# Minibinder mutations against a bacterocin transport accessory protein

The binder covers a surface of the Lactobacillales bacterocin transport accessory protein formed by an acidic helix, an exposed phenylalanine and neighbouring loops. It has 66 residues, arranged as two helices joined by a loop.

Target sequence: MTENIQPVSQEEFEDLIKEFKEVSPNVANSMLDEEEPKLLFIGRSTCQYSRKYLPKLIAALGEDVENTYFLNSENTATDDALADFRFEVGAKTVPSLVYVGGDGRFTNLAADSSNSVEDIKASIER

Starting binder: NEEEREKEIIKTIERIIRAIIQFIKTIKEAKEKPPNKASDFSIEMIEKRFLKLLMKYLRKLRRLLQ

The predicted pose of the binder on its target:
């Protein structure tokens, strides 16, 4: 069962996240105004819950990982653009998974590190 | 054009409503340590970001309604 996927280390997180399209806060904000929604993962390697979630997210995405975006949350306390964006899309906690875009809209998928791979797949498809 | 302006008004109102709902939710949750997630926002950060976002969209709405 995919429920046995173990959390990754900080180093493993940093390696695995390279498969995603990493964006800055300003780029994430501009994505809101695009017509086509994009899937955005928000997390940080220093968060144990983000490390637990990431391998399950990758399993849920499969080939779609390379078309999924990543916003690093590490500097939220000091980076105003990052904090502004995260508040707007309802992502004050990490991990977060959000569809961003579709004429200024977003859908927060309510990610939780205890989600199974199947829960994550279901949230992405809705 | 007028059709695009009307769409933009609706979107701006939706974003205002969502910001208010998000603010109320996050203030209620601000002193809790949620299981299975890490919170990166203090109460002060939540208040600052909400007011900034609300004023941004209220100003945009006022421009659109003129």
């Amino acid at each position: 069962m995919t429920e046995n996927i173990q959390p990754v280390s900080q180093e493993e997180f940093e390696d695995l996240i390279k498969e995603f399209k990493e964006v800055s806060p300003n780029v994430a904000n501009s994505m809101l105004d695009e017509e086509e929604p994009k899937l955005l993962f928000i997390g940080r390697s220093t968060c144990q819950y983000s490390r637990k979630y990431l391998p399950k997210l990758i399993a849920a995405l499969g080939e779609d990982v390379e078309n999924t975006y990543f916003l690093n949350s590490e500097n939220t306390a000091t980076d105003d653009a990052l904090a502004d964006f995260r508040f707007e899309v309802g992502a004050k906690t990490v991990p977060s998974l959000v569809y961003v875009g579709g004429d200024g809209r977003f859908t927060n998928l309510a990610a939780d590190s205890s989600n199974s791979v199947e829960d994550i797949k279901a949230s992405i498809e809705r | 054009n007028e059709e695009e302006r009307e769409k933009e008004i609706i979107k701006t109102i939706e974003r205002i409503i969502r910001a208010i709902i998000q603010f109320i939710k996050t203030i209620k949750e601000a002193k809790e340590k949620p299981p299975n997630k890490a919170s990166d926002f203090s109460i002060e950060m939540i208040e600052k970001r909400f007011l900034k976002l609300l004023m941004k969209y209220l100003r945009k709405l006022r421009r659109l309604l003129q």

All structures and effects here are computational predictions, and real binding may differ. Each binder mutant is compared with the baseline, the best design so far.

## K37W

Problem: Does K37W do anything to binding?

Solution: Yes, it is predicted to weaken it. In the binder's loop, Lys37 rests against target Thr93 and Asp112. Tryptophan meets target Lys92 instead, and the loop loses backbone hydrogen bonds to target Val94 and Ser113, suggesting that the bulky ring unseats it.

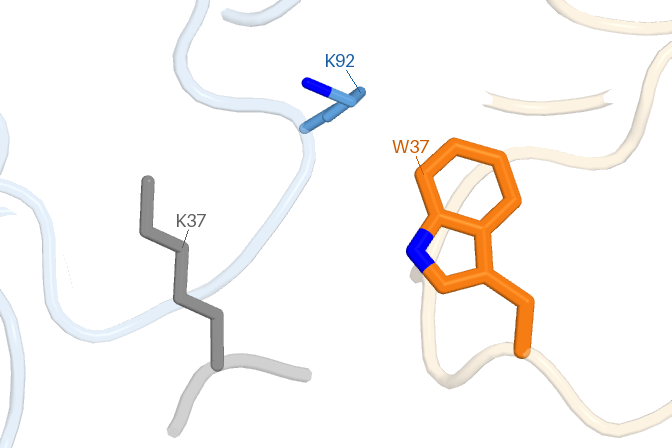
K37W near target Lys92, with the old binder overlaid on the new pose: old side chain gray, new orange, target residues blue. Only one of the repeated predictions is pictured each time, with dashes for its possible hydrogen bonds; a bond that most other predictions lack is treated as absent in the text.

## N36H, R49H and L53R

Problem: Which binds more strongly, the N36H/R49H/L53R mutant or the baseline?

Solution: The baseline, by a wide predicted margin. Loop residue His36 keeps the bonds to target Ser113. On the binder's second helix, His49 gives up salt bridges to target Asp80 and Asp84, while Arg53 touches target Phe87 but no longer Glu88. This mutant alone cannot assign blame.

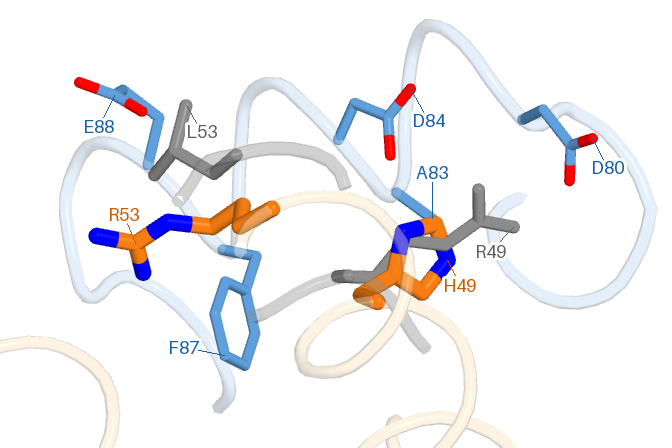
R49H and L53R with target Asp80, Ala83, Asp84, Phe87 and Glu88.

## N36H

Problem: What happens to binding with N36H alone?

Solution: Predicted binding is roughly unchanged, so Asn36 stays. Histidine adds contact with target Asp112 and Ser114. The bonds to target Ser113 use the binder's backbone, which may explain the tolerance.

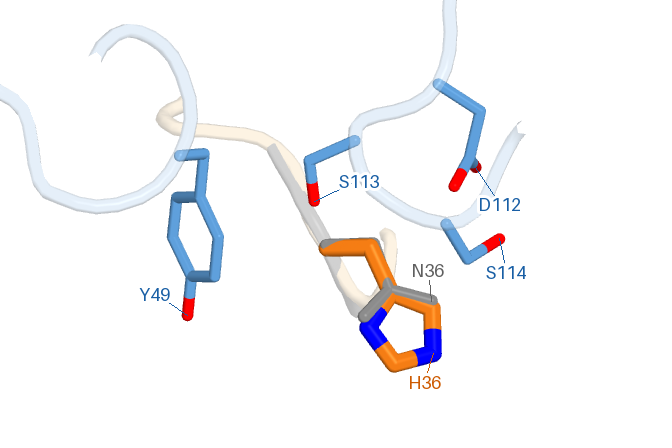
N36H with target Tyr49, Asp112, Ser113 and Ser114.

## R49H

Problem: Does R49H alone affect binding?

Solution: Yes, it strengthens modelled binding and joins the baseline. Histidine replaces arginine's salt bridges with a hydrogen bond to target Asp84, still lying against Asp80, Ala83 and Phe87. Binder Lys48 and Lys52 now pair with target Asp80, perhaps because the shorter side chain leaves room. This casts suspicion on L53R in the earlier triple.

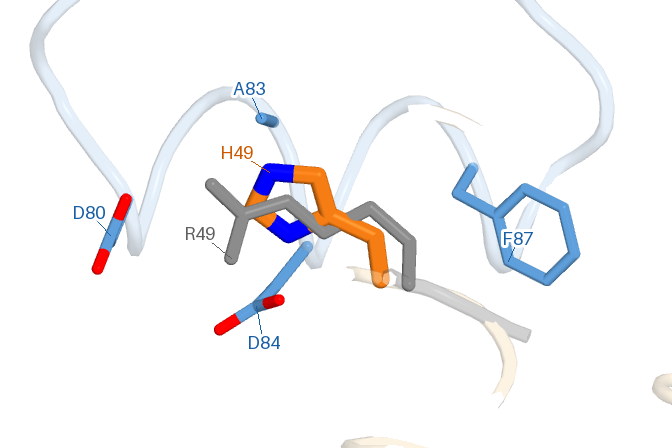
R49H with target Asp80, Ala83, Asp84 and Phe87.

## F41I

Problem: How does F41I rank against the baseline?

Solution: The baseline is predicted to bind far more strongly. From the binder's loop, Phe41 nestles among target Thr76, Ala83, Arg86, Phe87 and Lys92. Isoleucine reaches only Lys92, so hydrophobicity without the ring's size and shape seems insufficient.

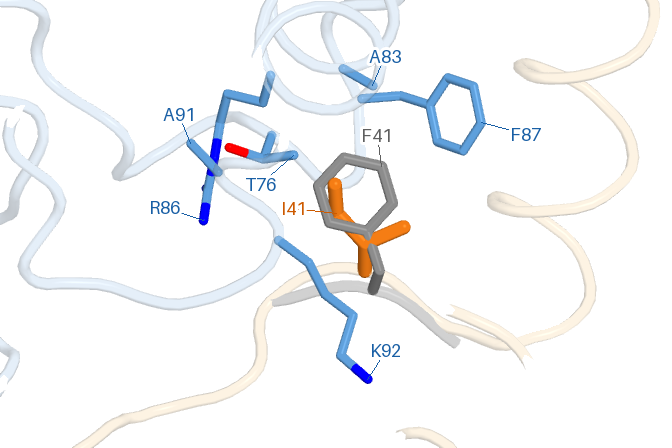
F41I with target Thr76, Ala83, Arg86, Phe87, Ala91 and Lys92.

## K37F

Problem: What happens if we choose K37F?

Solution: Computed binding gets weaker. Phenylalanine finds no lasting replacement for lysine's contacts with target Thr93 and Asp112, and binder Asn36 loses its bonds to target Ser113. As with tryptophan, a ring seems less suitable here than a flexible, positive chain.

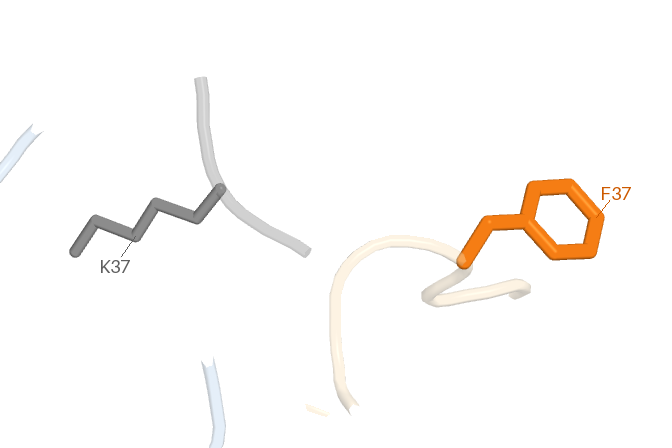
K37F, with the old binder overlaid on the new pose and no target residue near enough to draw.

## A38L, F41T and K48H

Problem: Do A38L, F41T and K48H together change binding?

Solution: Yes, they are predicted to weaken it greatly. In the baseline, binder Ala38 bonds to target Val94 through its backbone, Phe41 fills its pocket, and Lys48 pairs with target Asp80. The mutant cannot be placed reliably, so its contacts are unknown. Losing the ring is a plausible but unisolated cause.

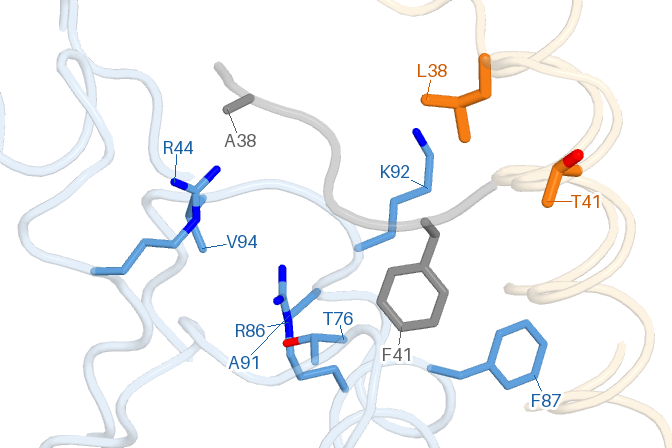
F41T and A38L overlaid on the baseline pose, with target residues including Arg44, Phe87 and Val94.

## Y57K

Problem: Which binds more strongly, Y57K or the baseline?

Solution: The baseline is expected to be far stronger. Tyr57, on the binder's second helix, lies against target Glu88 and hydrogen-bonds to it. Lysine holds no steady contact, and binder Leu53 also leaves that glutamate. Opposite charge apparently cannot replace tyrosine's fit.

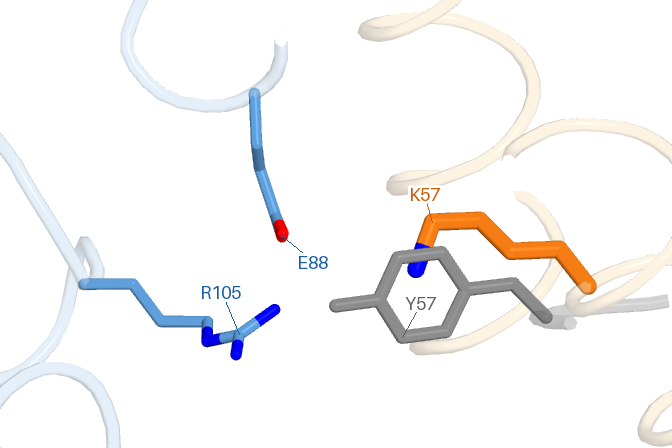
Y57K with target Glu88 and Arg105.

## K52R

Problem: What happens to binding with K52R?

Solution: It improves in the prediction, and K52R is carried forward. On the binder's second helix, Lys52 already forms salt bridges with target Asp80 and Asp84. Arginine keeps both and adds packing against them, probably through its broad, flat charged group.

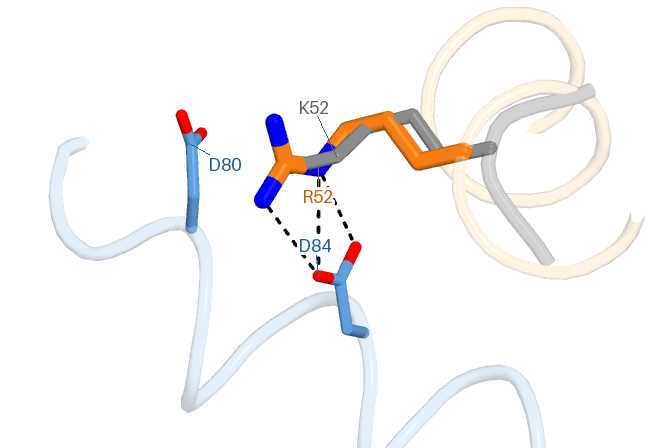
K52R with target Asp80 and Asp84.

## R18I

Problem: Does R18I do anything to binding?

Solution: Not really: it is computed to be neutral, and the baseline stands. On the binder's first helix, a hydrogen bond to the backbone of target Gly104 gives way to hydrophobic contact with target Phe106, apparently an even trade.

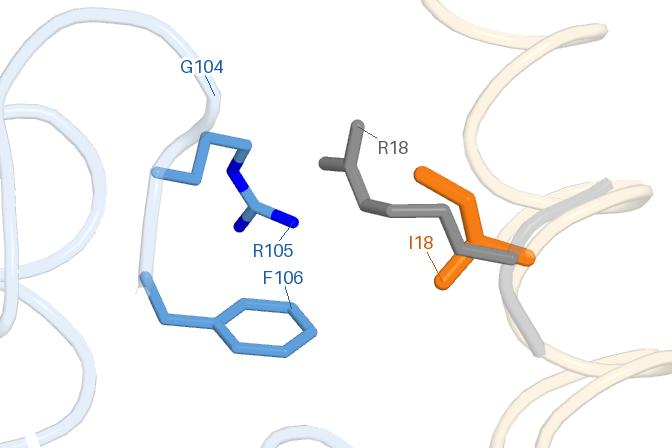
R18I with target Gly104, Arg105 and Phe106.

## K11N

Problem: Which is stronger, K11N or the baseline?

Solution: Neither; their predictions look equivalent, so Lys11 stays. This first-helix lysine leans on target Asp103, which asparagine only grazes. That contact seems dispensable.

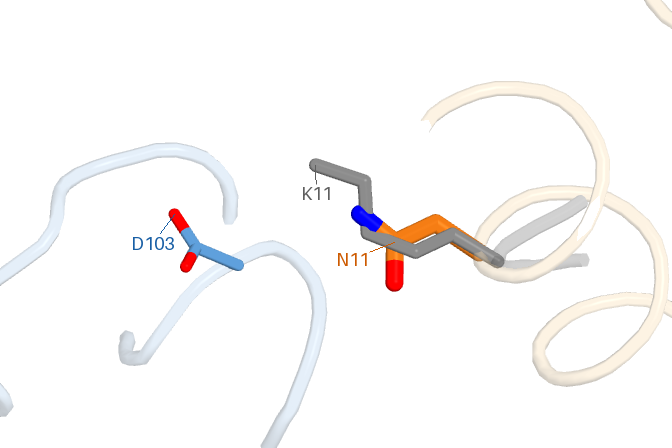
K11N with target Asp103.

## R15T

Problem: What happens if we go with R15T?

Solution: Modelled binding hardly changes, and the baseline stays. Arg15, on the binder's first helix, forms a salt bridge with target Asp33, whereas threonine merely brushes target Glu88 and Arg105. A new hydrogen bond from binder Tyr57 to target Arg105 may compensate.

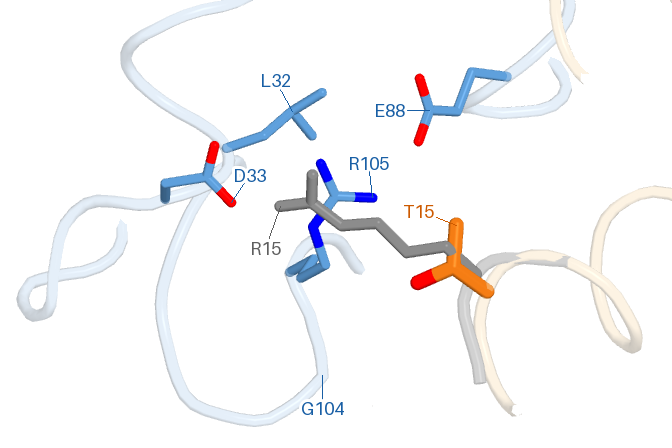
R15T with target Leu32, Asp33, Glu88, Gly104 and Arg105.

## R18I, T26A and L53V

Problem: Do R18I, T26A and L53V together affect binding?

Solution: Yes, they strengthen predicted binding, and all three enter the baseline. Binder Ile18 again trades target Gly104 for Phe106, and Ala26 keeps the first helix's contact with target Lys92. Binder Val53 stays on target Phe87 while shifting from Glu88 to Asp84. Since R18I alone is neutral, the smaller side chains may help, but neither is tested separately.

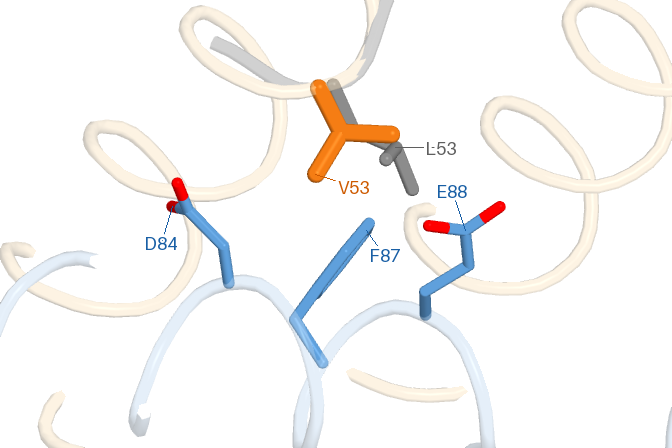
L53V with target Asp84, Phe87 and Glu88.

## S39R

Problem: How does S39R rank against the baseline?

Solution: The baseline is far stronger in the prediction. Ser39, in the binder's loop, only skims target Lys92 and Thr93. Arginine finds no stable partner, the binder shifts, and its Ala26 and Glu29 lose target Lys92. A long, positive side chain may fit poorly beside that lysine.

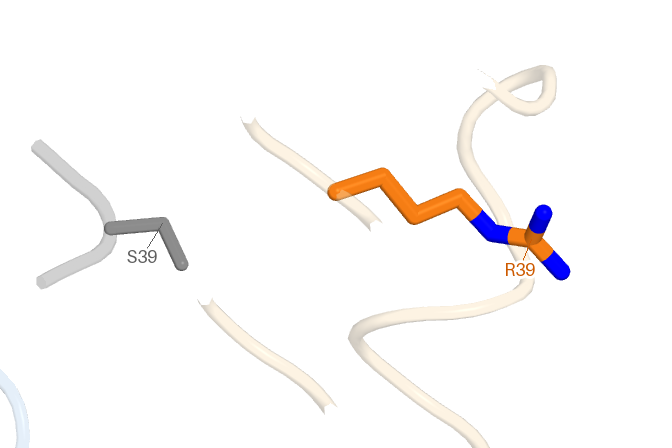
S39R, with the old binder overlaid on the new pose and no target residue near enough to draw.

## N36W, K48Y and R52K

Problem: What happens with N36W, K48Y and R52K?

Solution: Binding is expected to weaken. Binder Trp36 loses the bonds to target Ser113, and the loop's bond to target Val94 also goes. Binder Tyr48 exchanges a salt bridge with target Asp80 for a hydrogen bond and packing. R52K keeps both salt bridges but reverses an earlier gain. Any of these could contribute.

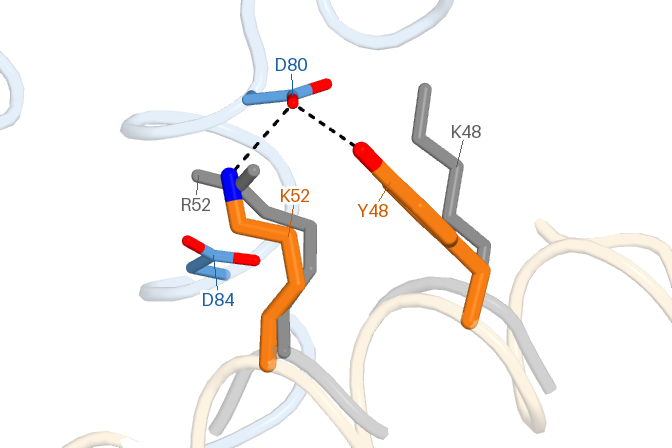
R52K and K48Y with target Asp80 and Asp84.

## R15K, A19V and N36D

Problem: Do R15K, A19V and N36D change binding at all?

Solution: Not really: the set is predicted to be neutral and is not kept. Binder Lys15 pairs with target Glu88 instead of Asp33, and Val19, like alanine, scarcely reaches target Phe87. Binder Asp36 preserves the bonds to target Ser113 but sits near the like charge of Asp112. Gains and losses may cancel.

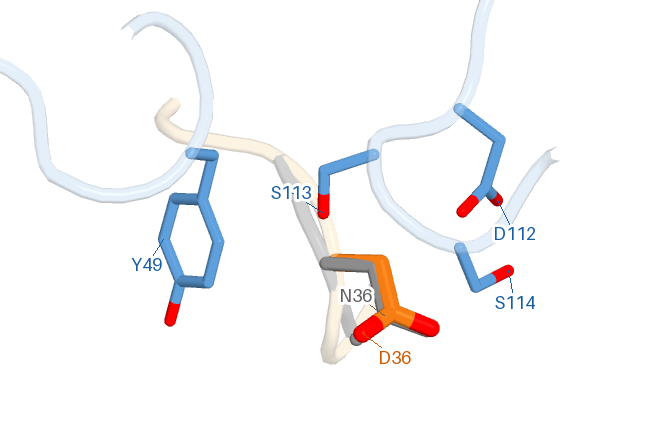
N36D with target Tyr49, Asp112, Ser113 and Ser114.

## The resulting design

The best design carries R18I, T26A, R49H, K52R and L53V. It is predicted to bind far better than the start, with a confidently modelled interface.

Final binder: NEEEREKEIIKTIERIIIAIIQFIKAIKEAKEKPPNKASDFSIEMIEKHFLRVLMKYLRKLRRLLQ

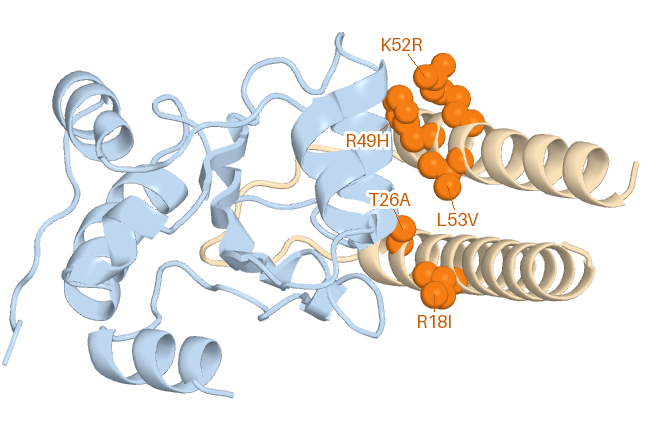
The final complex, with the target pale blue, the binder pale orange and side chains that differ from the start as orange spheres.

## What this target wants

In the binder's loop, the predictions favor Phe41 in the pocket beside target Phe87, lysine over aromatics at 37, and serine over arginine at 39. Position 36 appears to tolerate side chains that preserve its backbone bonds to target Ser113. Binder Asp40 pairs with target Arg44 and Arg86, though no mutant tests it.

On the binder's second helix, they favor compact His49 and positive Arg52 facing target Asp80 and Asp84, with Lys48 alongside, and Tyr57 rather than lysine against target Glu88. A hydrophobic residue seems preferable to arginine at 53, although that evidence comes from combined mutations. First-helix positions 11, 15 and 18 look more forgiving.

Above all, the predictions argue against removing the binder's rings at 41 and 57 or adding bulk that dislodges its loop.